A binder for this site on the chemotaxis protein CheX, from an uncultured Butyricicoccus species, faces a mixed chemical problem. The largely helical surface interleaves greasy side chains with acidic and basic ones, so covering the former risks burying the latter without a partner. The starting minibinder meets it with two helices. All structures and binding effects described here are computed, not measured in a laboratory.

Target sequence: MNSLTHEQMQSILNNVMIGTTSQMANIDLKNQEFSLSDDLCTVNMMFAGNCEVTISLYADKSFLVRLTQEVLQEQEVTAEDVEDTAKEYLNVICGHLTRELFPLVNRPTKLSFPSFQNGRHTLDKETQYSCELYYINKDKDGVLLVLELSMHPNE

Starting binder, the initial lead: SAEEEIEKLIDRFLELKDFFLDVIESRIKYGGENYKYQVRSTIEFLIKLYDNLLKQIYEIIKKSS

## Trial 1: Position 9

Binder leucine 9, which rests against the target's Gln73 from the first helix, changes to tyrosine. Predicted binding is weaker. The ring still touches Gln73, but binder Arg12 loses that contact and Ser41 loses its hydrogen bond to the target's Glu88. The extra bulk may shift the binder's seating.

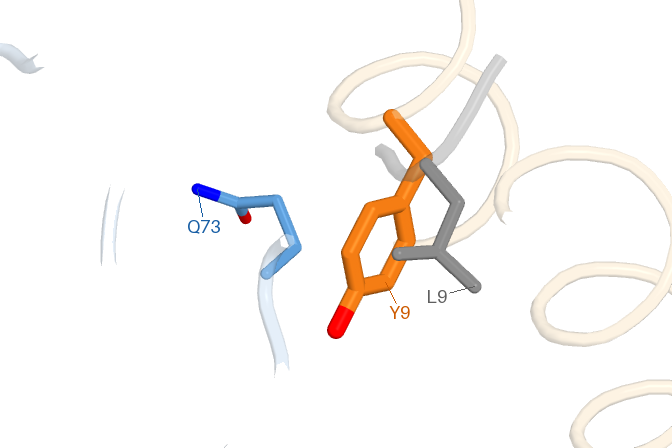
Leucine 9 to tyrosine beside Gln73, with the old side chain gray, the new one orange and target residues blue. These views use one predicted model apiece and draw its polar contacts as dashes; the description keeps to bonds found in a majority of the models.

## Trial 2: Position 38

In the binder's second helix, glutamine 38 to leucine replaces a side chain lying against the target's Leu111. The change is predicted to be harmless, with no clear gain. Leucine adds contact with the target's Met45, but the Ser41 hydrogen bond to target Glu88 disappears, perhaps offsetting that. The lead keeps glutamine.

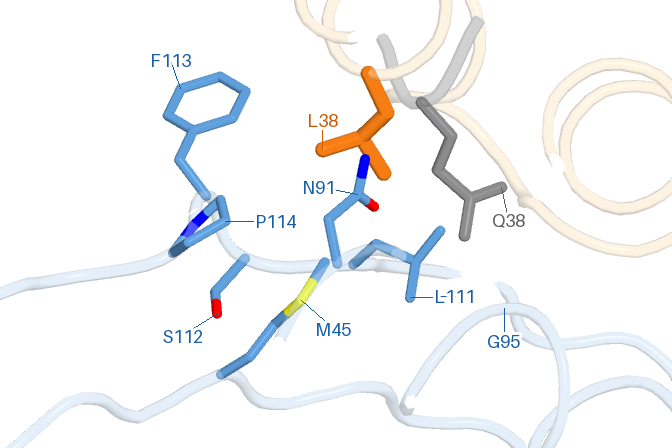
Glutamine 38 to leucine, with target Met45, Leu111 and Phe113.

## Trial 3: Positions 9 and 23

Leucine 9 to methionine comes with valine 23 to proline. These first-helix residues touch the target's Gln73 and Val92, respectively. The pair is expected to reduce affinity. Met9 finds no steady partner, and Pro23 touches target His96 instead of Val92. Lost packing or proline's strain on the helix could be responsible.

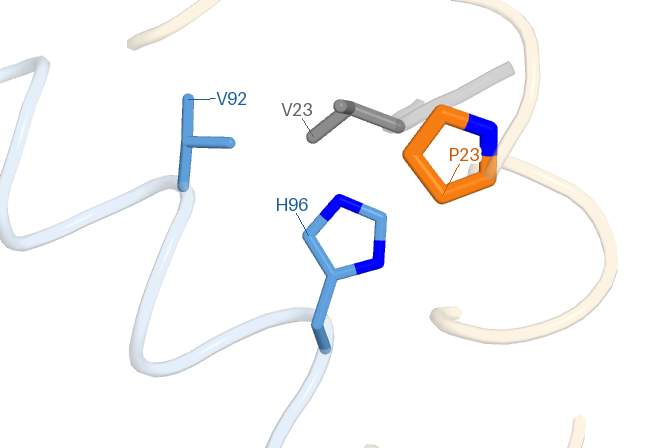
Valine 23 to proline, with target Val92 and His96.

## Trial 4: Positions 23 and 27

Valine 23 to asparagine accompanies arginine 27 to leucine, both in the first helix. The valine touches target Val92, while the arginine packs against and hydrogen-bonds to target Asn91. Together they are expected to enhance affinity, and this design becomes the current lead.

Asn23 reaches both Val92 and His96 on the target, Leu27 lies against Gly95, and binder Ser26 gains a hydrogen bond to target Arg99. Removing a long, charged side chain may let the helix settle more comfortably, although neither change can be credited alone.

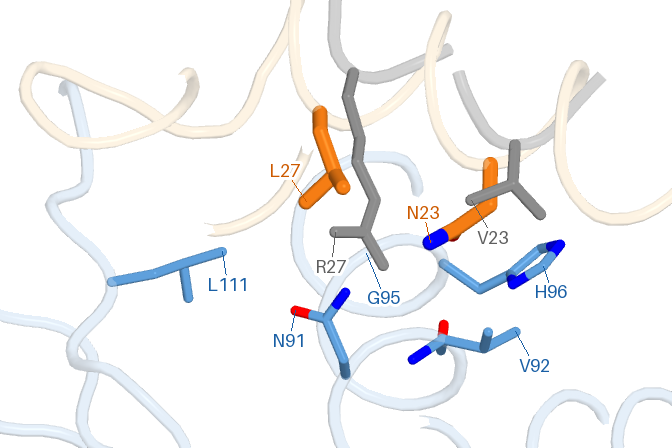
Arginine 27 to leucine and valine 23 to asparagine, with target Asn91, Val92, Gly95 and His96.

## Trial 5: Positions 20 and 30

Two first-helix aromatics change: phenylalanine 20 to histidine and tyrosine 30 to arginine. Phe20 covers the target's Met24, Glu88 and Val92, and Tyr30 covers its Thr98, Arg99 and Phe102. The combination is computed to be highly unfavorable. His20 gains a hydrogen bond to Glu88 but leaves Val92, while Arg30 retains only Arg99, a like charge. Both probably sacrifice useful nonpolar contact.

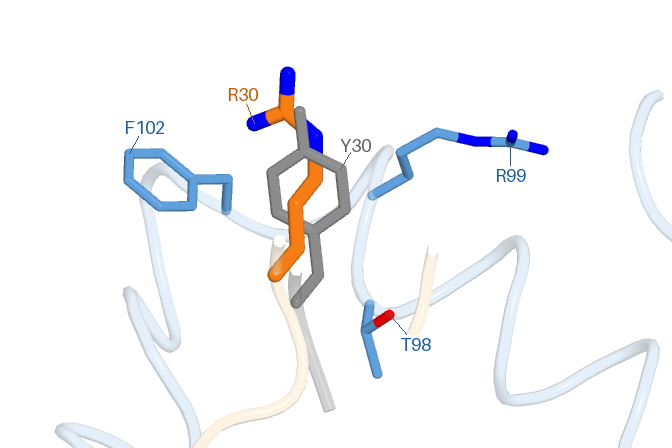
Tyrosine 30 to arginine, with target Thr98, Arg99 and Phe102.

## Trial 6: Positions 26 and 34

Serine 26 to proline is paired with asparagine 34 to glutamate in the binder's loop. The serine hydrogen-bonds to target Arg99; the asparagine touches target Lys110 and bonds to the Leu111 backbone. Predicted binding is about the same, so the lead stands. Pro26 still touches Arg99, while Glu34 only grazes the target. New packing by binder Tyr35 on Lys110 and Leu111 may compensate for the lost bonds.

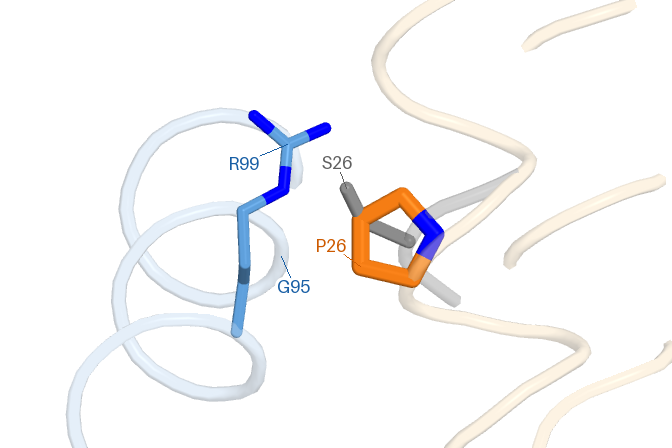
Serine 26 to proline, with target Gly95 and Arg99.

## Trial 7: Position 26

Serine 26 to isoleucine, made alone, again replaces the hydrogen-bonding partner of target Arg99. The change is predicted to be helpful and joins the current lead. Ile26 spreads across the target's Gly95, His96 and Arg99, and the backbone of binder Lys29 bonds to target Arg107. Glycine leaves room on a helix surface, and filling it with a nonpolar group plausibly outweighs the lost hydrogen bond.

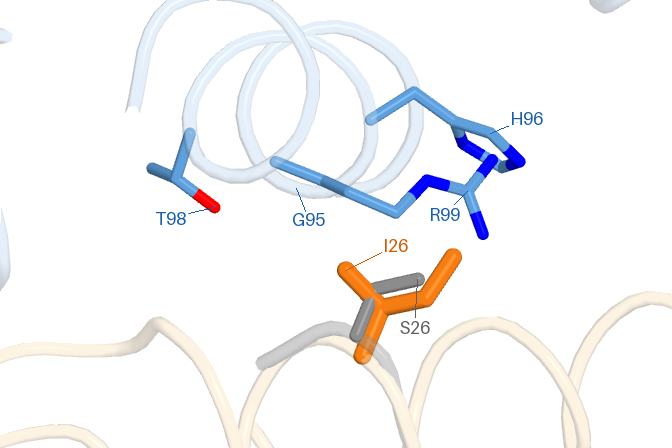
Serine 26 to isoleucine, with target Gly95, His96 and Arg99.

## Trial 8: Position 42

Threonine 42, in the binder's second helix, hydrogen-bonds to the target's Glu88 and Asn91 and changes to alanine. This is computed to be unfavorable. Alanine scarcely reaches either residue and has no hydroxyl, probably leaving their polar groups less well satisfied.

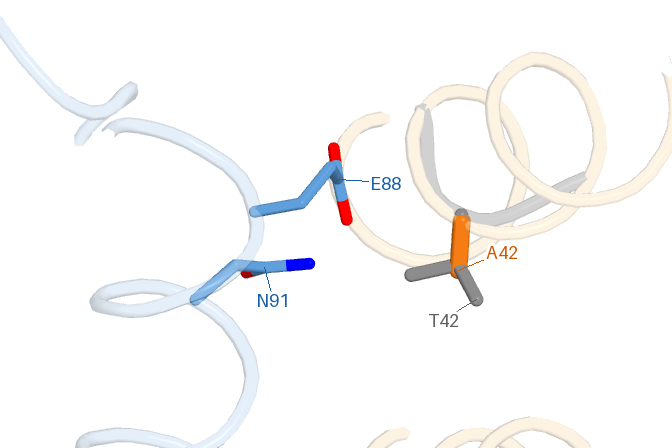
Threonine 42 to alanine, with target Glu88 and Asn91.

## Trial 9: Position 56

Farther along that helix, glutamine 56 to arginine alters a residue that bonds to the target's Gln73 backbone and leans on Glu74. Predicted binding weakens. Arginine keeps the backbone bond and forms a salt bridge with Glu74, so the contacts do not explain the loss.

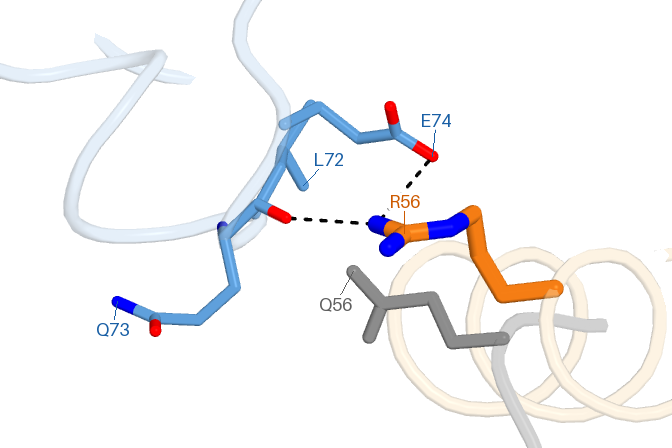
Glutamine 56 to arginine, with target Leu72, Gln73 and Glu74.

## Trial 10: Position 45

Phenylalanine 45 to leucine replaces a second-helix ring nestled among the target's Val71, Asp84, Thr85 and Glu88. It is expected to reduce affinity sharply. Leucine reaches only Val71 and Glu88, and binder Phe20 also loses contact with Glu88. A smaller, branched side chain apparently cannot fill the same space.

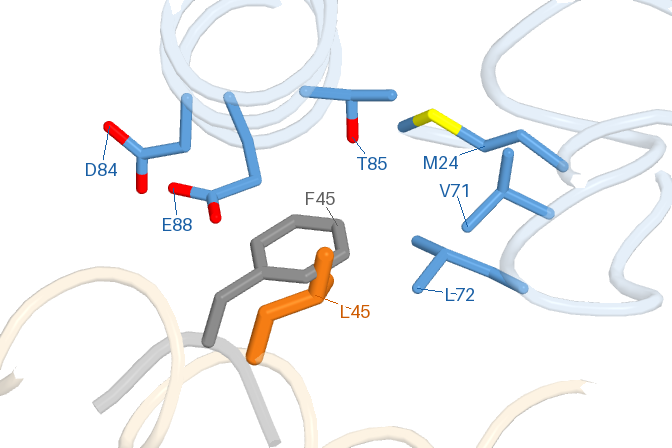
Phenylalanine 45 to leucine, with target Val71, Asp84, Thr85 and Glu88.

## Trial 11: Position 45

Phenylalanine 45 to histidine puts a different ring at the same site between target Val71, Asp84, Thr85 and Glu88. Predicted binding is much weaker. The smaller, more polar histidine touches only Glu88. Together with the leucine result, this suggests that the site needs both breadth and nonpolar character.

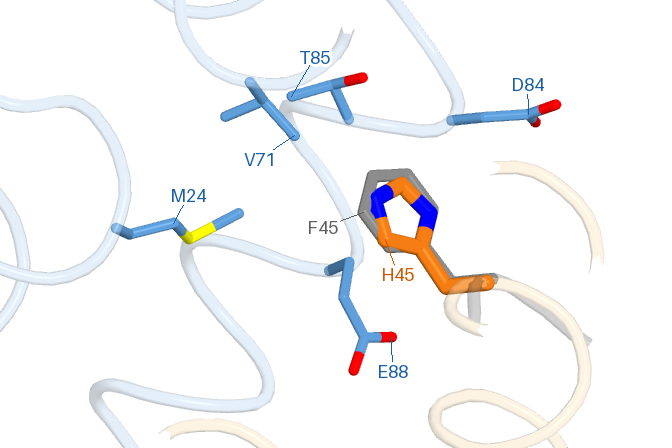
Phenylalanine 45 to histidine, with target Val71, Asp84, Thr85 and Glu88.

## Trial 12: Positions 30 and 33

Tyrosine 30 to glutamate comes with glutamate 33 to lysine in the binder's loop. The tyrosine covers target Thr98, Arg99 and Phe102, while Glu33 merely brushes Pro108 and Thr109. The pair is predicted to be harmful. Glu30 keeps only Arg99, and Lys33 has no steady contact. Losing the ring's packing is a likely cause, though it is not isolated here.

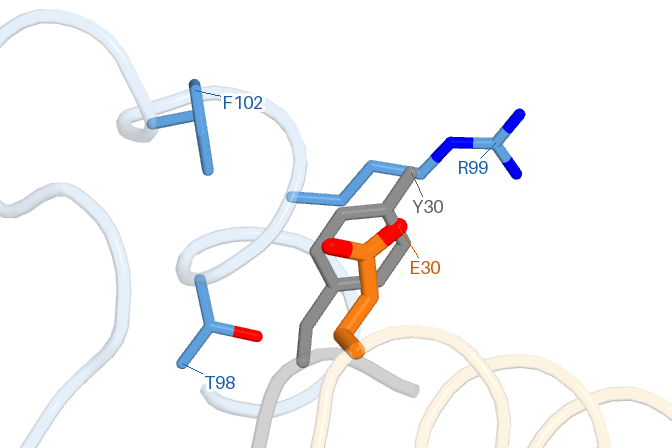
Tyrosine 30 to glutamate, with target Thr98, Arg99 and Phe102.

## Trial 13: Positions 30 and 35

Tyrosine 30 to glutamate again removes the ring from target Thr98, Arg99 and Phe102, now alongside tyrosine 35 to phenylalanine. Tyr35, in the binder's second helix, has no stable target contact. Predicted affinity is essentially unchanged, and the lead stays.

Here Glu30 touches Thr98 and Arg99 and forms a salt bridge with target Arg107, while Phe35 tucks against target Phe47, Thr98 and Leu111. These new interactions may make up for the missing ring at position 30.

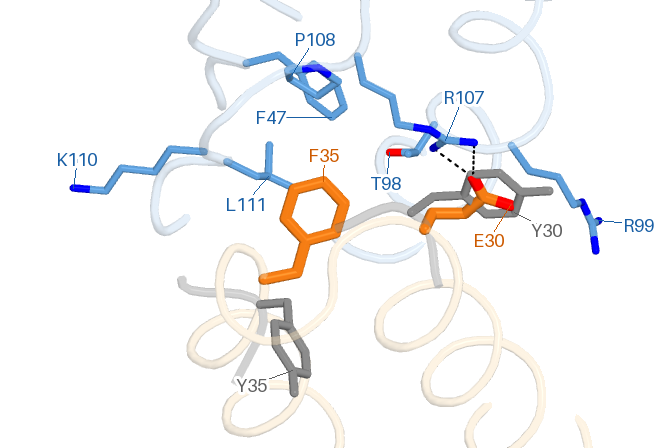
Tyrosine 30 to glutamate and tyrosine 35 to phenylalanine, with target Phe47, Thr98, Arg107 and Leu111.

## Trial 14: Position 30

Tyrosine 30 to threonine, on its own, shortens the side chain spanning target Thr98, Arg99 and Phe102. The change is computed to be strongly unfavorable. Threonine reaches only Thr98, and nothing replaces the other contacts. The tyrosine's reach therefore seems important unless other interactions compensate.

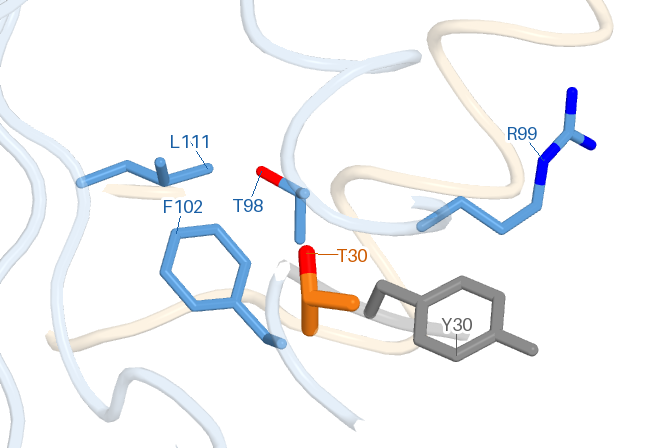
Tyrosine 30 to threonine, with target Thr98, Arg99 and Phe102.

## Trial 15: Positions 9 and 19

Leucine 9 to phenylalanine is combined with phenylalanine 19 to aspartate in the first helix. Leu9 touches target Gln73, and Phe19 lies across Thr20, Gln23, Met24 and Val92. Predicted binding is far weaker. The model cannot place this binder reliably, so no new contacts can be described. A charge facing Met24 and Val92 is plausibly costly, but the bulk at position 9 may also contribute.

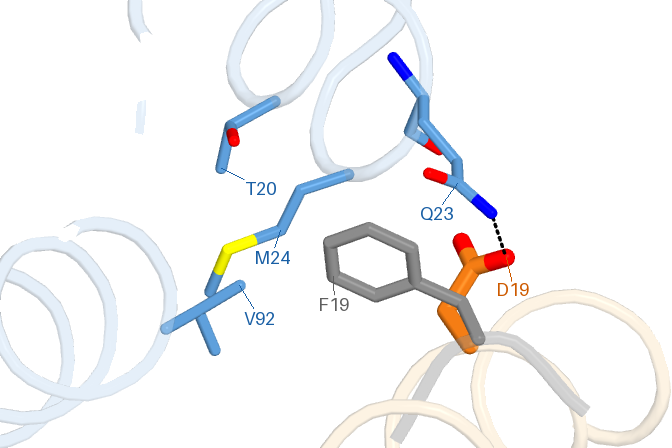
Phenylalanine 19 to aspartate, with target Thr20, Gln23, Met24 and Val92.

## Trial 16: Position 48

Lysine 48 to arginine keeps the positive charge of a second-helix residue that forms salt bridges with target Asp81 and Asp84. The change is expected to reduce affinity. Arginine pairs only with Asp84, and binder Phe45 loses its contact there. Lysine's compact tip may fit between the acids better.

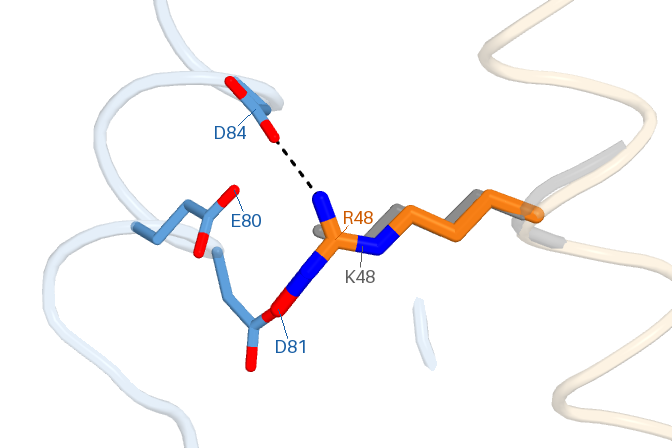
Lysine 48 to arginine, with target Asp81 and Asp84.

## What this target wants

The best design comes from trial 7 and carries valine 23 to asparagine, serine 26 to isoleucine and arginine 27 to leucine. Its predicted binding is much stronger than the starting binder's, and its interface is modelled with confidence.

Final binder: SAEEEIEKLIDRFLELKDFFLDNIEILIKYGGENYKYQVRSTIEFLIKLYDNLLKQIYEIIKKSS

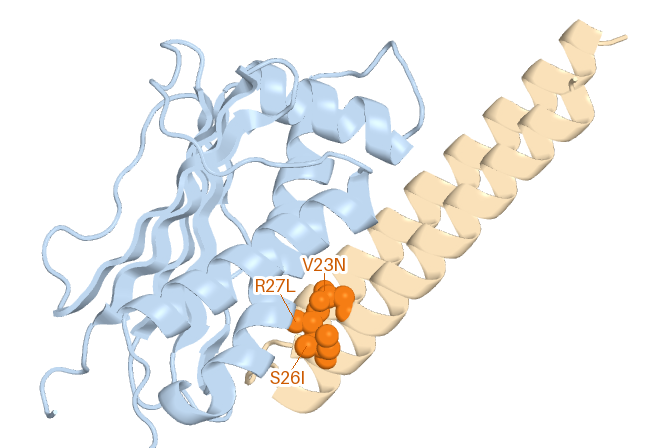
The final complex, with the target pale blue, the binder pale orange and the side chains that differ from the start as orange spheres.

The predictions favor broad aromatic side chains on the binder: Phe45 against target Val71 and Thr85, and Tyr30 across Thr98, Arg99 and Phe102. Binder Phe19 and Phe20 cover target Met24 and Val92, though each was changed only as part of a pair. Position 26 prefers nonpolar isoleucine to serine over target Gly95 and His96. Asn23 and Leu27 are favored together, although Leu27 has no steady contact in the final model.

Among the binder's polar residues, the predictions favor the Thr42 hydroxyl for target Glu88 and Asn91, Lys48 for Asp81 and Asp84, and neutral Gln56 beside Glu74. They argue against shrinking the aromatics without compensation, putting a large ring at position 9, or assuming that a new salt bridge will strengthen binding.